Student: The target is a bacterial HpcH/HpaI aldolase/citrate lyase domain-containing protein, possibly just one domain of it. Its sequence is: MPLVQFMGTSDLTQELRARHTQDRQPMLAAFGHCLLVARAHDRVILDGVHLDFRNESTFRAACVQGRELGFDGKTLIHPSQIDICNEVFGPSDAEVEDARFVKAAWDEAQRAGKGVAVVGGRLVENLHAVEADRVLAFAAVIANRASSPETGR

The starting design is a 65-residue minibinder: SPDDWLAPTIPINLDAPDDEDDDGPGPIIYVAVGPRLVEVLREHTSNPAEARRFLRRQYRASAAQ

Predicted structure:
């Protein structure tokens, strides 16, 4: 099993004898199974392509659905899909700020020899700090892209 | 920064050989990279060309299953 799995949605639809729909309802159980298998093997899995690149609202909905299902990203077939998909799979400004807050609180607790932090009525443990680090690392990747001098799209 | 070479979207030429970086006219897909894939790319690659080759090999391995 490869470290990064790519969903082959057309092949999967055919193997299931399912029909393609815009909301992908017929595929959700199969997606869930593939996600579980990928997680059981500690693998990354990417959502399949969205063929109708001319309709931005349906593409955005597909990206949101894929993120909510737990896909780690998406395979794209057209440059027009890039900015929307990166927006959906990237952290929001609010999520980045929360991650900075969580990380600062955790670092303070660790320096004080504590195994947890309580900040603003929230319990912060090591697992929250690990996730915050992940969010901040990805935000740095996004910020590096956004500083490109080209189109700024 | 150790992350300054990573991009949130990585183009892959599906016709390029596994161990080469080829900008030829072959079909190109784009991989939108989420946080977990960033971790994998950092562990297995050190520059954009390696990341493109790595993902192309992963794509081909997925198609072979």
């Amino acid at each position: 099993m490869p470290l990064v799995q790519f969903m082959g949605t057309s092949d999967l639809t055919q193997e299931l004898r399912a029909r393609h729909t815009q909301d992908r309802q017929p595929m959700l159980a199969a997606f869930g199974h593939c996600l579980l298998v990928a997680r059981a093997h500690d693998r990354v899995i990417l959502d399949g392509v969205h063929l109708d690149f001319r309709n931005e609202s349906t593409f955005r909905a597909a990206c949101v659905q894929g993120r909510e299902l737990g896909f780690d990203g998406k395979t794209l077939i057209h440059p027009s899909q890039i900015d929307i998909c990166n927006e959906v799979f990237g952290p929001s400004d609010a999520e980045v700020e929360d991650a900075r807050f969580v990380k600062a609180a955790w670092d303070e607790a660790q320096r004080a020899g504590k195994g947890v932090a309580v900040v603003g009525g929230r319990l912060v443990e090591n697992l929250h700090a690990v996730e915050a680090d992940r969010v901040l690392a990805f935000a740095a990747v996004i910020a590096n892209r956004a500083s490109s001098p080209e189109t700024g799209r | 920064s150790p992350d300054d070479w990573l991009a949130p979207t990585i183009p892959i030429n599906l016709d390029a050989p596994d161990d080469e970086d080829d900008d030829g006219p072959g079909p190109i897909i784009y991989v939108a990279v989420g946080p977990r894939l960033v971790e994998v790319l950092r562990e297995h690659t050190s520059n954009p060309a390696e990341a493109r080759r790595f993902l192309r090999r992963q794509y081909r391995a997925s198609a072979a299953q």

Where does it sit on the target?

Tutor: A binder strand pairs with the target's backbone at Lys74 and Leu76. The binder's first helix and an early loop meet the target helix carrying Arg134, Phe138 and Val141, while its second helix lies along the target's N-terminal stretch, from Pro2 to Phe6. All structures and binding effects here are computed, not measured. Each step makes a change in the parent sequence, meaning the best binder so far.

Student: What happens with alanine 7 to leucine, in the early loop?

Tutor: The modelled interaction stays about the same. Alanine only grazes the target's Val141, and leucine, though larger, does no more.

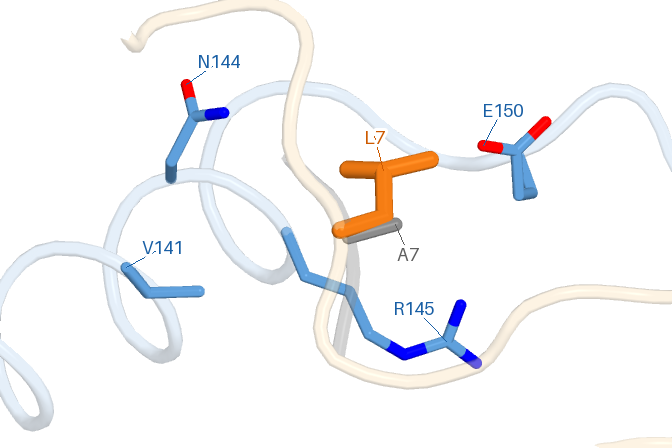
Alanine 7 to leucine, with the old side chain gray, the new one orange, and target residues including Val141 and Arg145 blue. In every panel, a dashed line is a polar contact in that particular model; the discussion ignores those that don't recur across predictions.

Student: And alanine 7 to valine?

Tutor: Again the predicted strength hardly moves. The faint touch on the target's Val141 disappears, which suggests it contributes little. Ala7 stays.

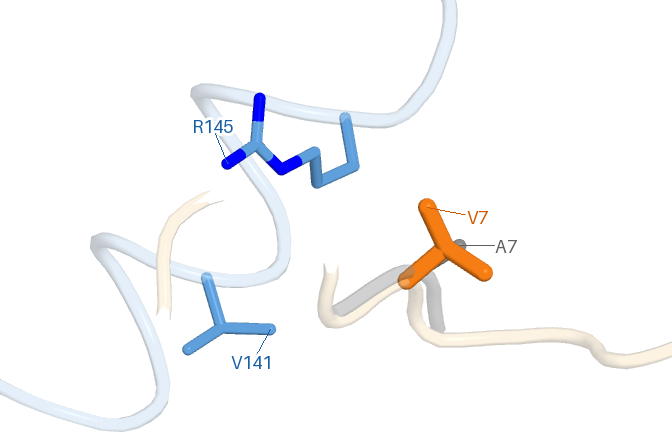
Alanine 7 to valine, with target Val141 and Arg145.

Student: What about aspartate 4 to glutamine, in the same loop?

Tutor: That leaves the modelled interaction much as it is. Either residue just brushes the target's Asn144, so the negative charge seems to matter little here.

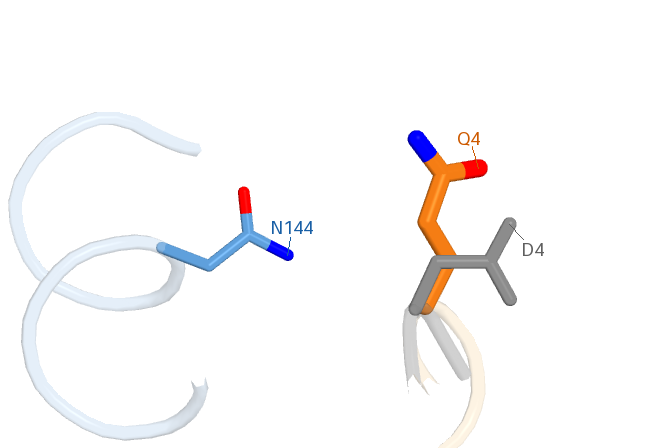
Aspartate 4 to glutamine, with target Asn144.

Student: In the second helix, what does serine 62 to arginine do?

Tutor: The modelled interaction gets weaker. Serine hydrogen-bonds to the backbone of the target's Val4 and Phe6 and rests against Phe6. Arginine keeps the packing but loses the bonds, probably because its polar end reaches too far out to meet a backbone so close by.

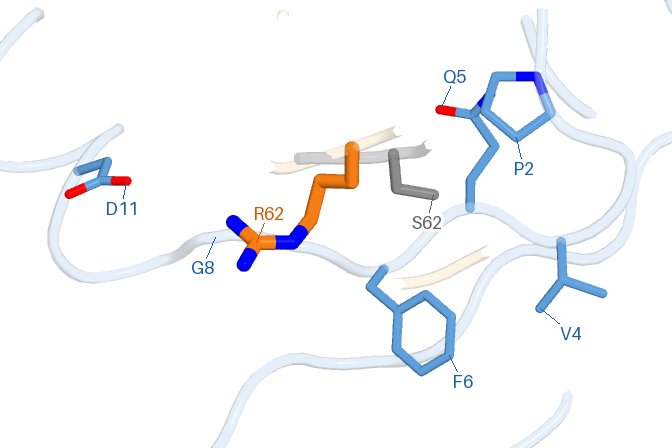
Serine 62 to arginine, with target Val4, Gln5 and Phe6.

Student: And glutamine 65 to lysine, at the binder's C-terminus?

Tutor: Predicted binding is about level with the parent sequence. Glutamine skims the target's Met1, Pro2 and Gln5, while lysine finds no lasting partner. Such light contacts appear dispensable.

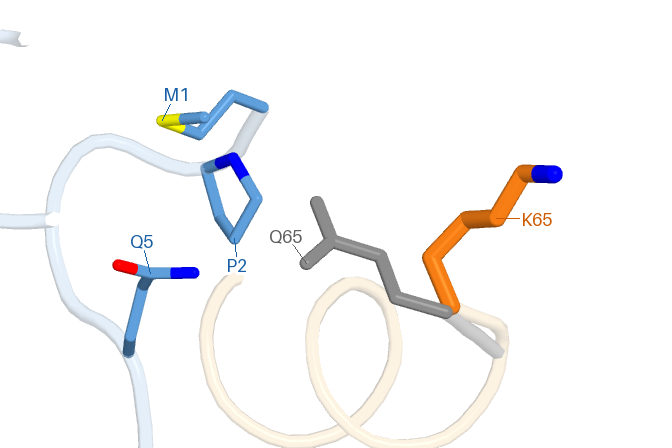
Glutamine 65 to lysine, with target Met1, Pro2 and Gln5.

Student: How does leucine 55 to histidine fare, in the second helix?

Tutor: It makes the modelled interaction far weaker. Leucine sits against the target's Val4, whereas histidine only grazes the target's Phe6. The binder's Phe54 picks up contact with Val4, evidently without making up the loss. A flat, polar ring may be a poor substitute for leucine beside this hydrophobic patch.

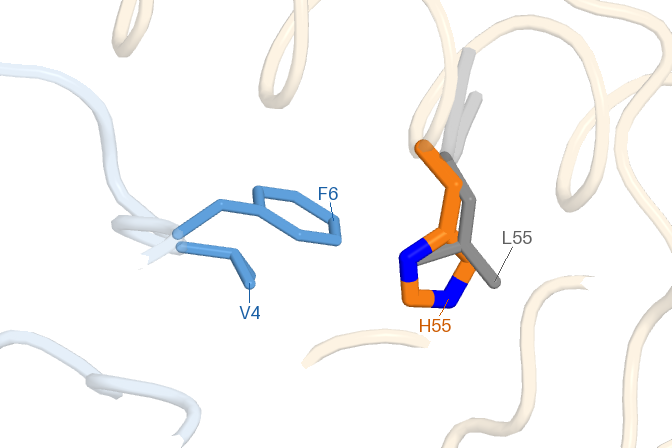
Leucine 55 to histidine, with target Val4 and Phe6.

Student: What comes of serine 62 to asparagine?

Tutor: The modelled interaction holds steady. Asparagine keeps the hydrogen bonds to the backbone of the target's Val4 and Phe6, and lies against Gln5 as well as Phe6. Taken with arginine, this suggests the position suits a short polar side chain. The parent sequence keeps serine.

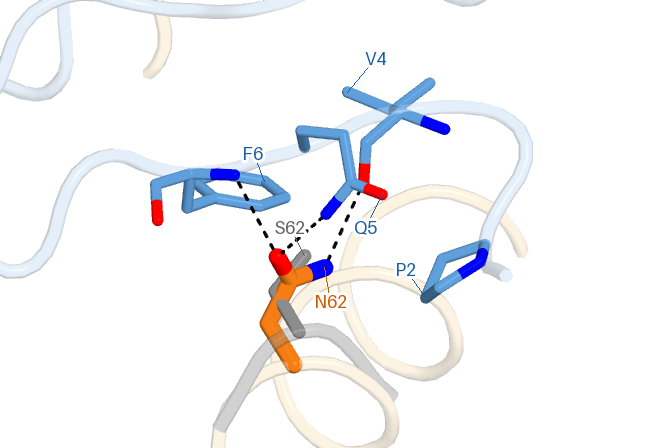
Serine 62 to asparagine, with target Val4, Gln5 and Phe6.

Student: In the pairing strand, what about isoleucine 29 to phenylalanine?

Tutor: There is no real shift in predicted strength. Isoleucine contacts the target's Thr75, and the larger ring also reaches Val49 and Ile77. The contacts don't explain why that extra packing brings no gain.

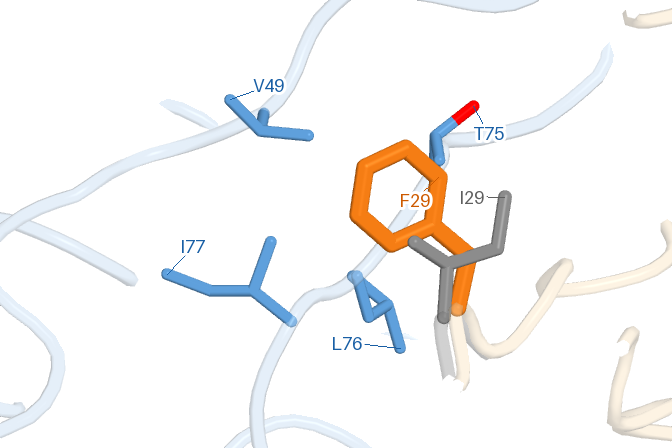
Isoleucine 29 to phenylalanine, with target Val49, Thr75 and Ile77.

Student: And next door, tyrosine 30 to leucine?

Tutor: This step weakens the modelled interaction. Tyrosine spreads across the target's Leu76, Ile77, His78, Pro79 and Ile82. Leucine keeps the backbone hydrogen bond to Leu76 but covers only Leu76 and Ile82, apparently lacking the reach for the loop between them. The binder's Gly34 also loses its backbone bond to the target's Asp72.

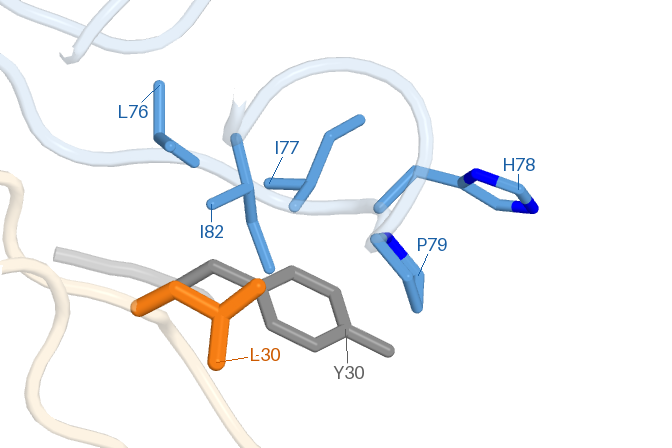
Tyrosine 30 to leucine, with target Leu76 through Pro79 and Ile82.

Student: What does proline 35 to aspartate do, at the start of the first helix?

Tutor: The computed interaction is essentially unchanged. Both residues lean on the target's Phe138, so that contact doesn't seem to require proline's ring.

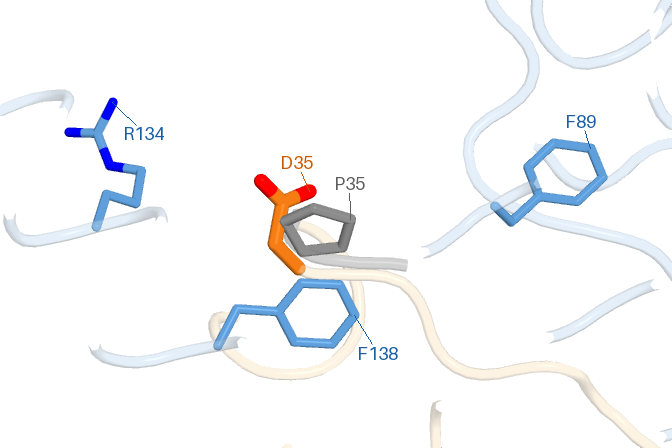
Proline 35 to aspartate, with target Phe89, Arg134 and Phe138.

Student: How about tyrosine 30 to glutamine?

Tutor: The modelled interaction comes out weaker. The backbone bond to the target's Leu76 survives, but packing shrinks to Leu76 alone. A flexible amide probably cannot replace the broad face of an aromatic ring.

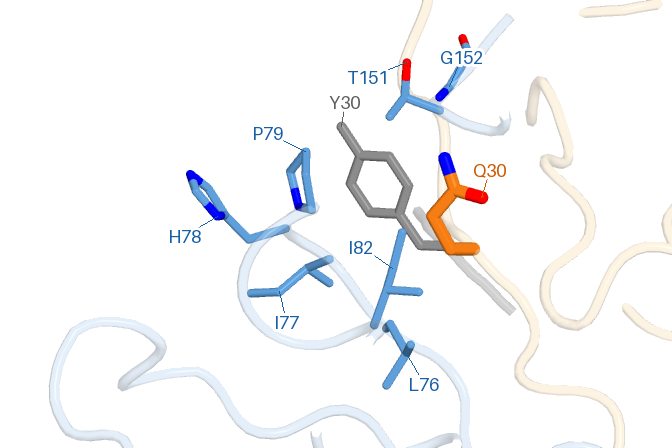
Tyrosine 30 to glutamine, with target Leu76 through Pro79 and Ile82.

Student: And tyrosine 30 to aspartate?

Tutor: Here too the modelled interaction gets weaker. Aspartate keeps the backbone bond and packing with the target's Leu76 and adds a salt bridge to its Arg153. Like leucine and glutamine, though, it leaves the target's Ile77, His78 and Pro79 uncovered, which is the likely shared cost. Tyr30 stays.

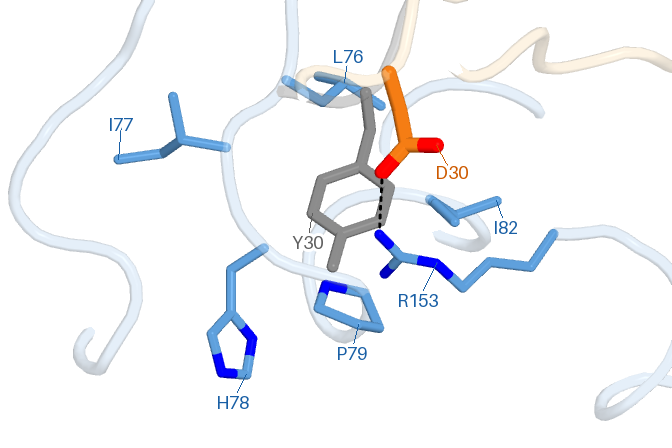
Tyrosine 30 to aspartate, with target Leu76, Pro79 and Arg153.

Student: What happens with aspartate 3 to asparagine, in the early loop?

Tutor: Predicted binding stays where it is. Neither residue keeps up any contact with the target, so there is probably little to gain or lose.

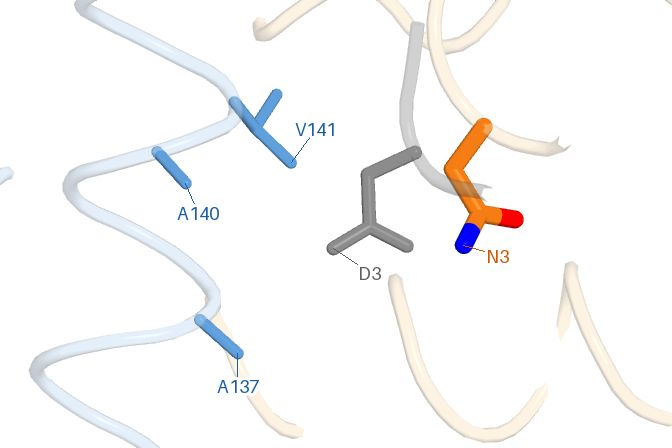
Aspartate 3 to asparagine, with target Ala137, Ala140 and Val141.

Student: And glutamate 39 to phenylalanine, in the first helix?

Tutor: The modelled interaction becomes far weaker. Glutamate lies against the target's Arg134 and forms a salt bridge with it, which an uncharged ring cannot do. That may be the cause, but the variant has no reliable predicted placement on the target, so its contacts are unknown.

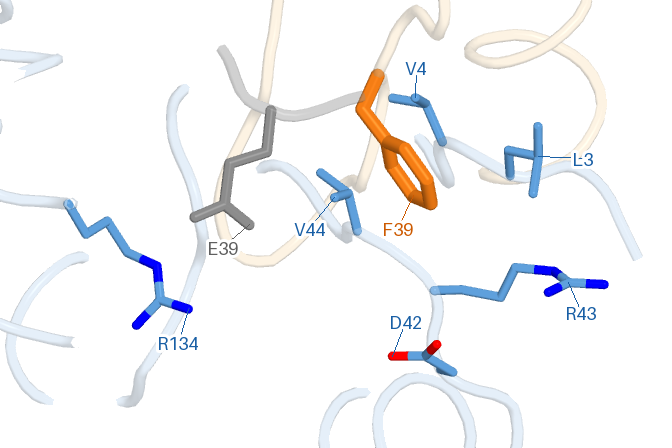
Glutamate 39 to phenylalanine, overlaid on the parent sequence's pose, with target Val4, Val44 and Arg134.

Student: In the same helix, what about leucine 37 to alanine?

Tutor: The modelled interaction gets stronger, and this becomes the parent sequence. Leucine presses against the target's Val4, Val44 and Leu46, while alanine only brushes Val44, Leu46 and Asp72. Elsewhere, the binder's Pro8 gains packing with the target's Phe138, and the binder's Ala32 with the target's Leu76. The binder's Arg36 also leaves the like-charged target Arg134, though binder Glu39 now nears the like-charged target Glu131.

Removing bulk may let the binder settle differently, but the contacts give no single explanation. The binder's Leu55 even loses its packing with the target's Val4, and Ser62 its hydrogen bond there, so histidine's cost at position 55 probably goes beyond that lost contact.

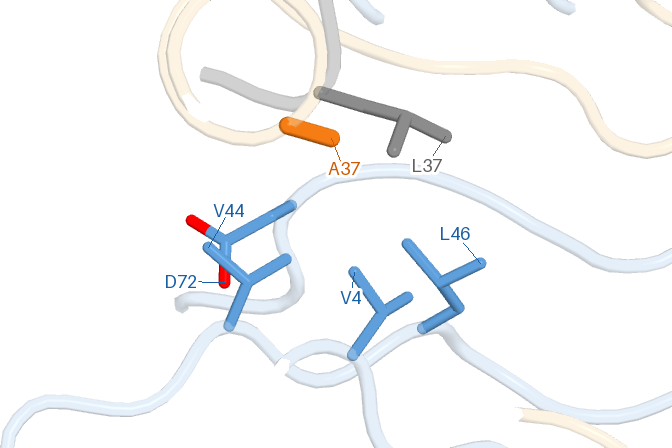
Leucine 37 to alanine, with target Val4, Val44, Leu46 and Asp72.

Student: With Ala37 in place, what does proline 8 to valine do in the early loop?

Tutor: It makes little difference to the modelled interaction. Proline touches the target's Asn86, Phe138, Val141, Ile142 and Arg145. Valine lets go of Ile142 and Arg145, but as another compact nonpolar residue it seems to cover enough. Pro8 stays.

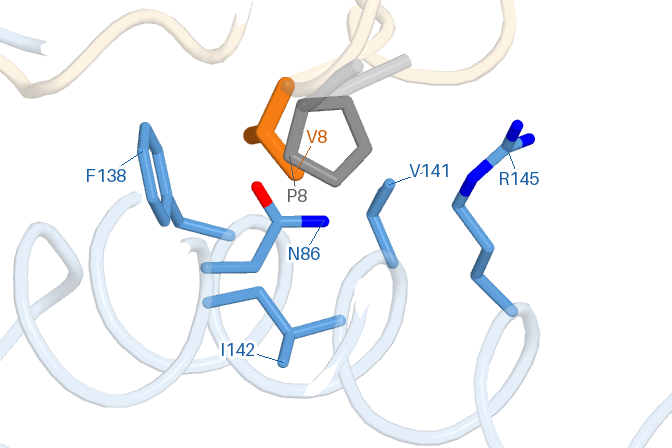
Proline 8 to valine, with target Asn86, Phe138, Val141, Ile142 and Arg145.

Student: How does valine 38 to phenylalanine fare, in the first helix?

Tutor: This strengthens the modelled interaction, and Phe38 joins Ala37 in the parent sequence. Valine at this point rests only on the target's Phe138, whereas phenylalanine spans Phe138 and Val141. The larger ring plausibly covers this hydrophobic face of the helix better. The binder's Pro8 also gains a backbone hydrogen bond to the target's Asn86, and binder Glu39 no longer sits close to target Glu131.

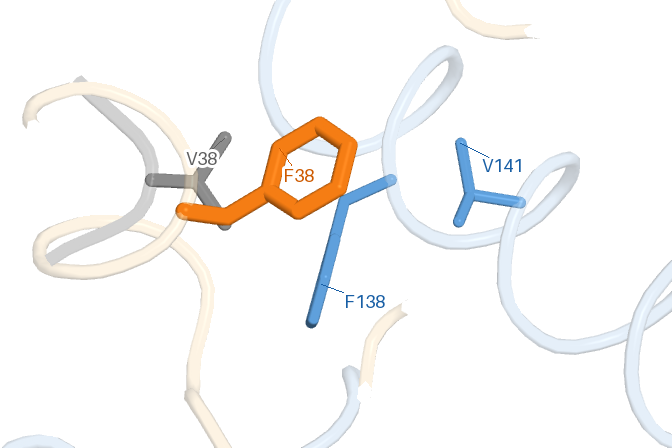
Valine 38 to phenylalanine, with target Phe138 and Val141.

Student: And from there, phenylalanine 38 to tyrosine?

Tutor: The two are about equal in predicted strength. Tyrosine lies on the same target residues, Phe138 and Val141, suggesting that the ring does the work and the hydroxyl adds little. Phe38 stays.

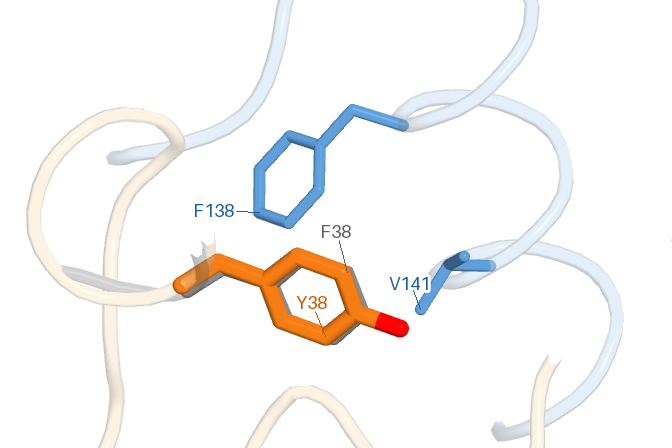
Phenylalanine 38 to tyrosine, with target Phe138 and Val141.

Student: What about phenylalanine 54 to methionine, in the second helix?

Tutor: The result is a weaker modelled interaction. Both residues contact the target's Leu3, though a rigid ring may fit it better than a flexible chain. Elsewhere, binder Pro11 loses target Arg153 and binder Gln58 loses packing with target Val4, while the binder's Pro35, Ala37 and Leu55 gain contacts. With such mixed shifts, the cause is uncertain.

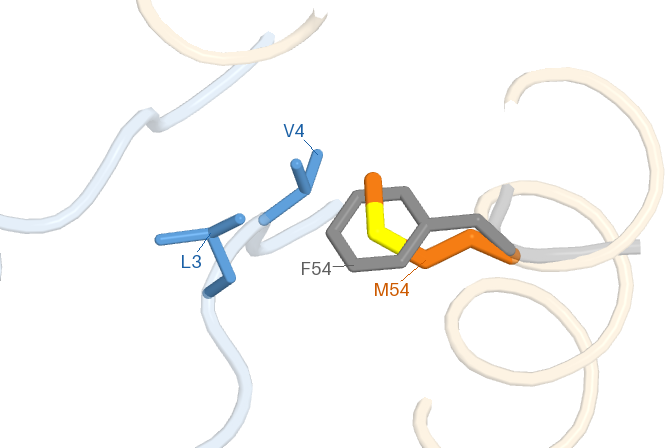
Phenylalanine 54 to methionine, with target Leu3 and Val4.

Student: Which design is best overall?

Tutor: The one carrying leucine 37 to alanine and valine 38 to phenylalanine. Its modelled interaction is far stronger than the starting design's, and its interface is predicted with confidence. Its sequence is: SPDDWLAPTIPINLDAPDDEDDDGPGPIIYVAVGPRAFEVLREHTSNPAEARRFLRRQYRASAAQ

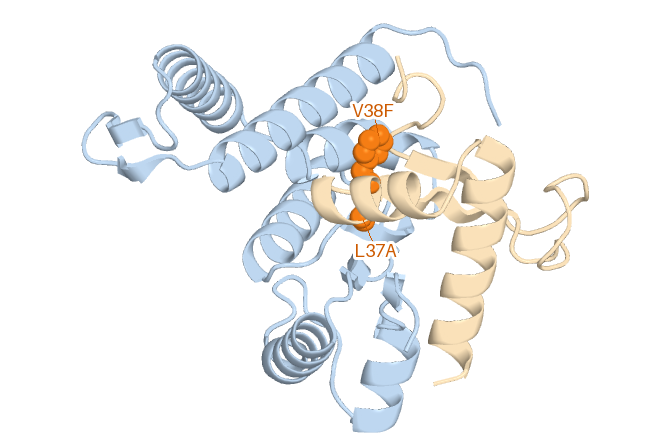
The final complex, with the target pale blue, the binder pale orange, and the changed side chains, Ala37 and Phe38, as orange spheres.

Student: So what does this target want from a binder?

Tutor: The predictions favor backbone pairing from the binder's Tyr30, Ala32 and Gly34 to the target's Leu76, Lys74 and Asp72, with the tyrosine ring covering the loop after Leu76. In the first helix, they favor a small side chain at 37 and an aromatic one at 38, facing the target's Phe138 and Val141. A compact nonpolar residue at binder position 8 meets the same patch.

Along the target's N-terminal stretch, they favor the binder's Phe54 and Leu55, plus a short hydrogen-bonding residue, serine or asparagine, at 62. They also favor glutamate over phenylalanine at 39, although its salt bridge is not among the final design's contacts.

The things to avoid, by these predictions, are giving up the ring at 30 or 54, histidine at 55, arginine at 62 and phenylalanine at 39. The changes tried at the fringe, at binder positions 3, 4, 7 and 65, make little predicted difference.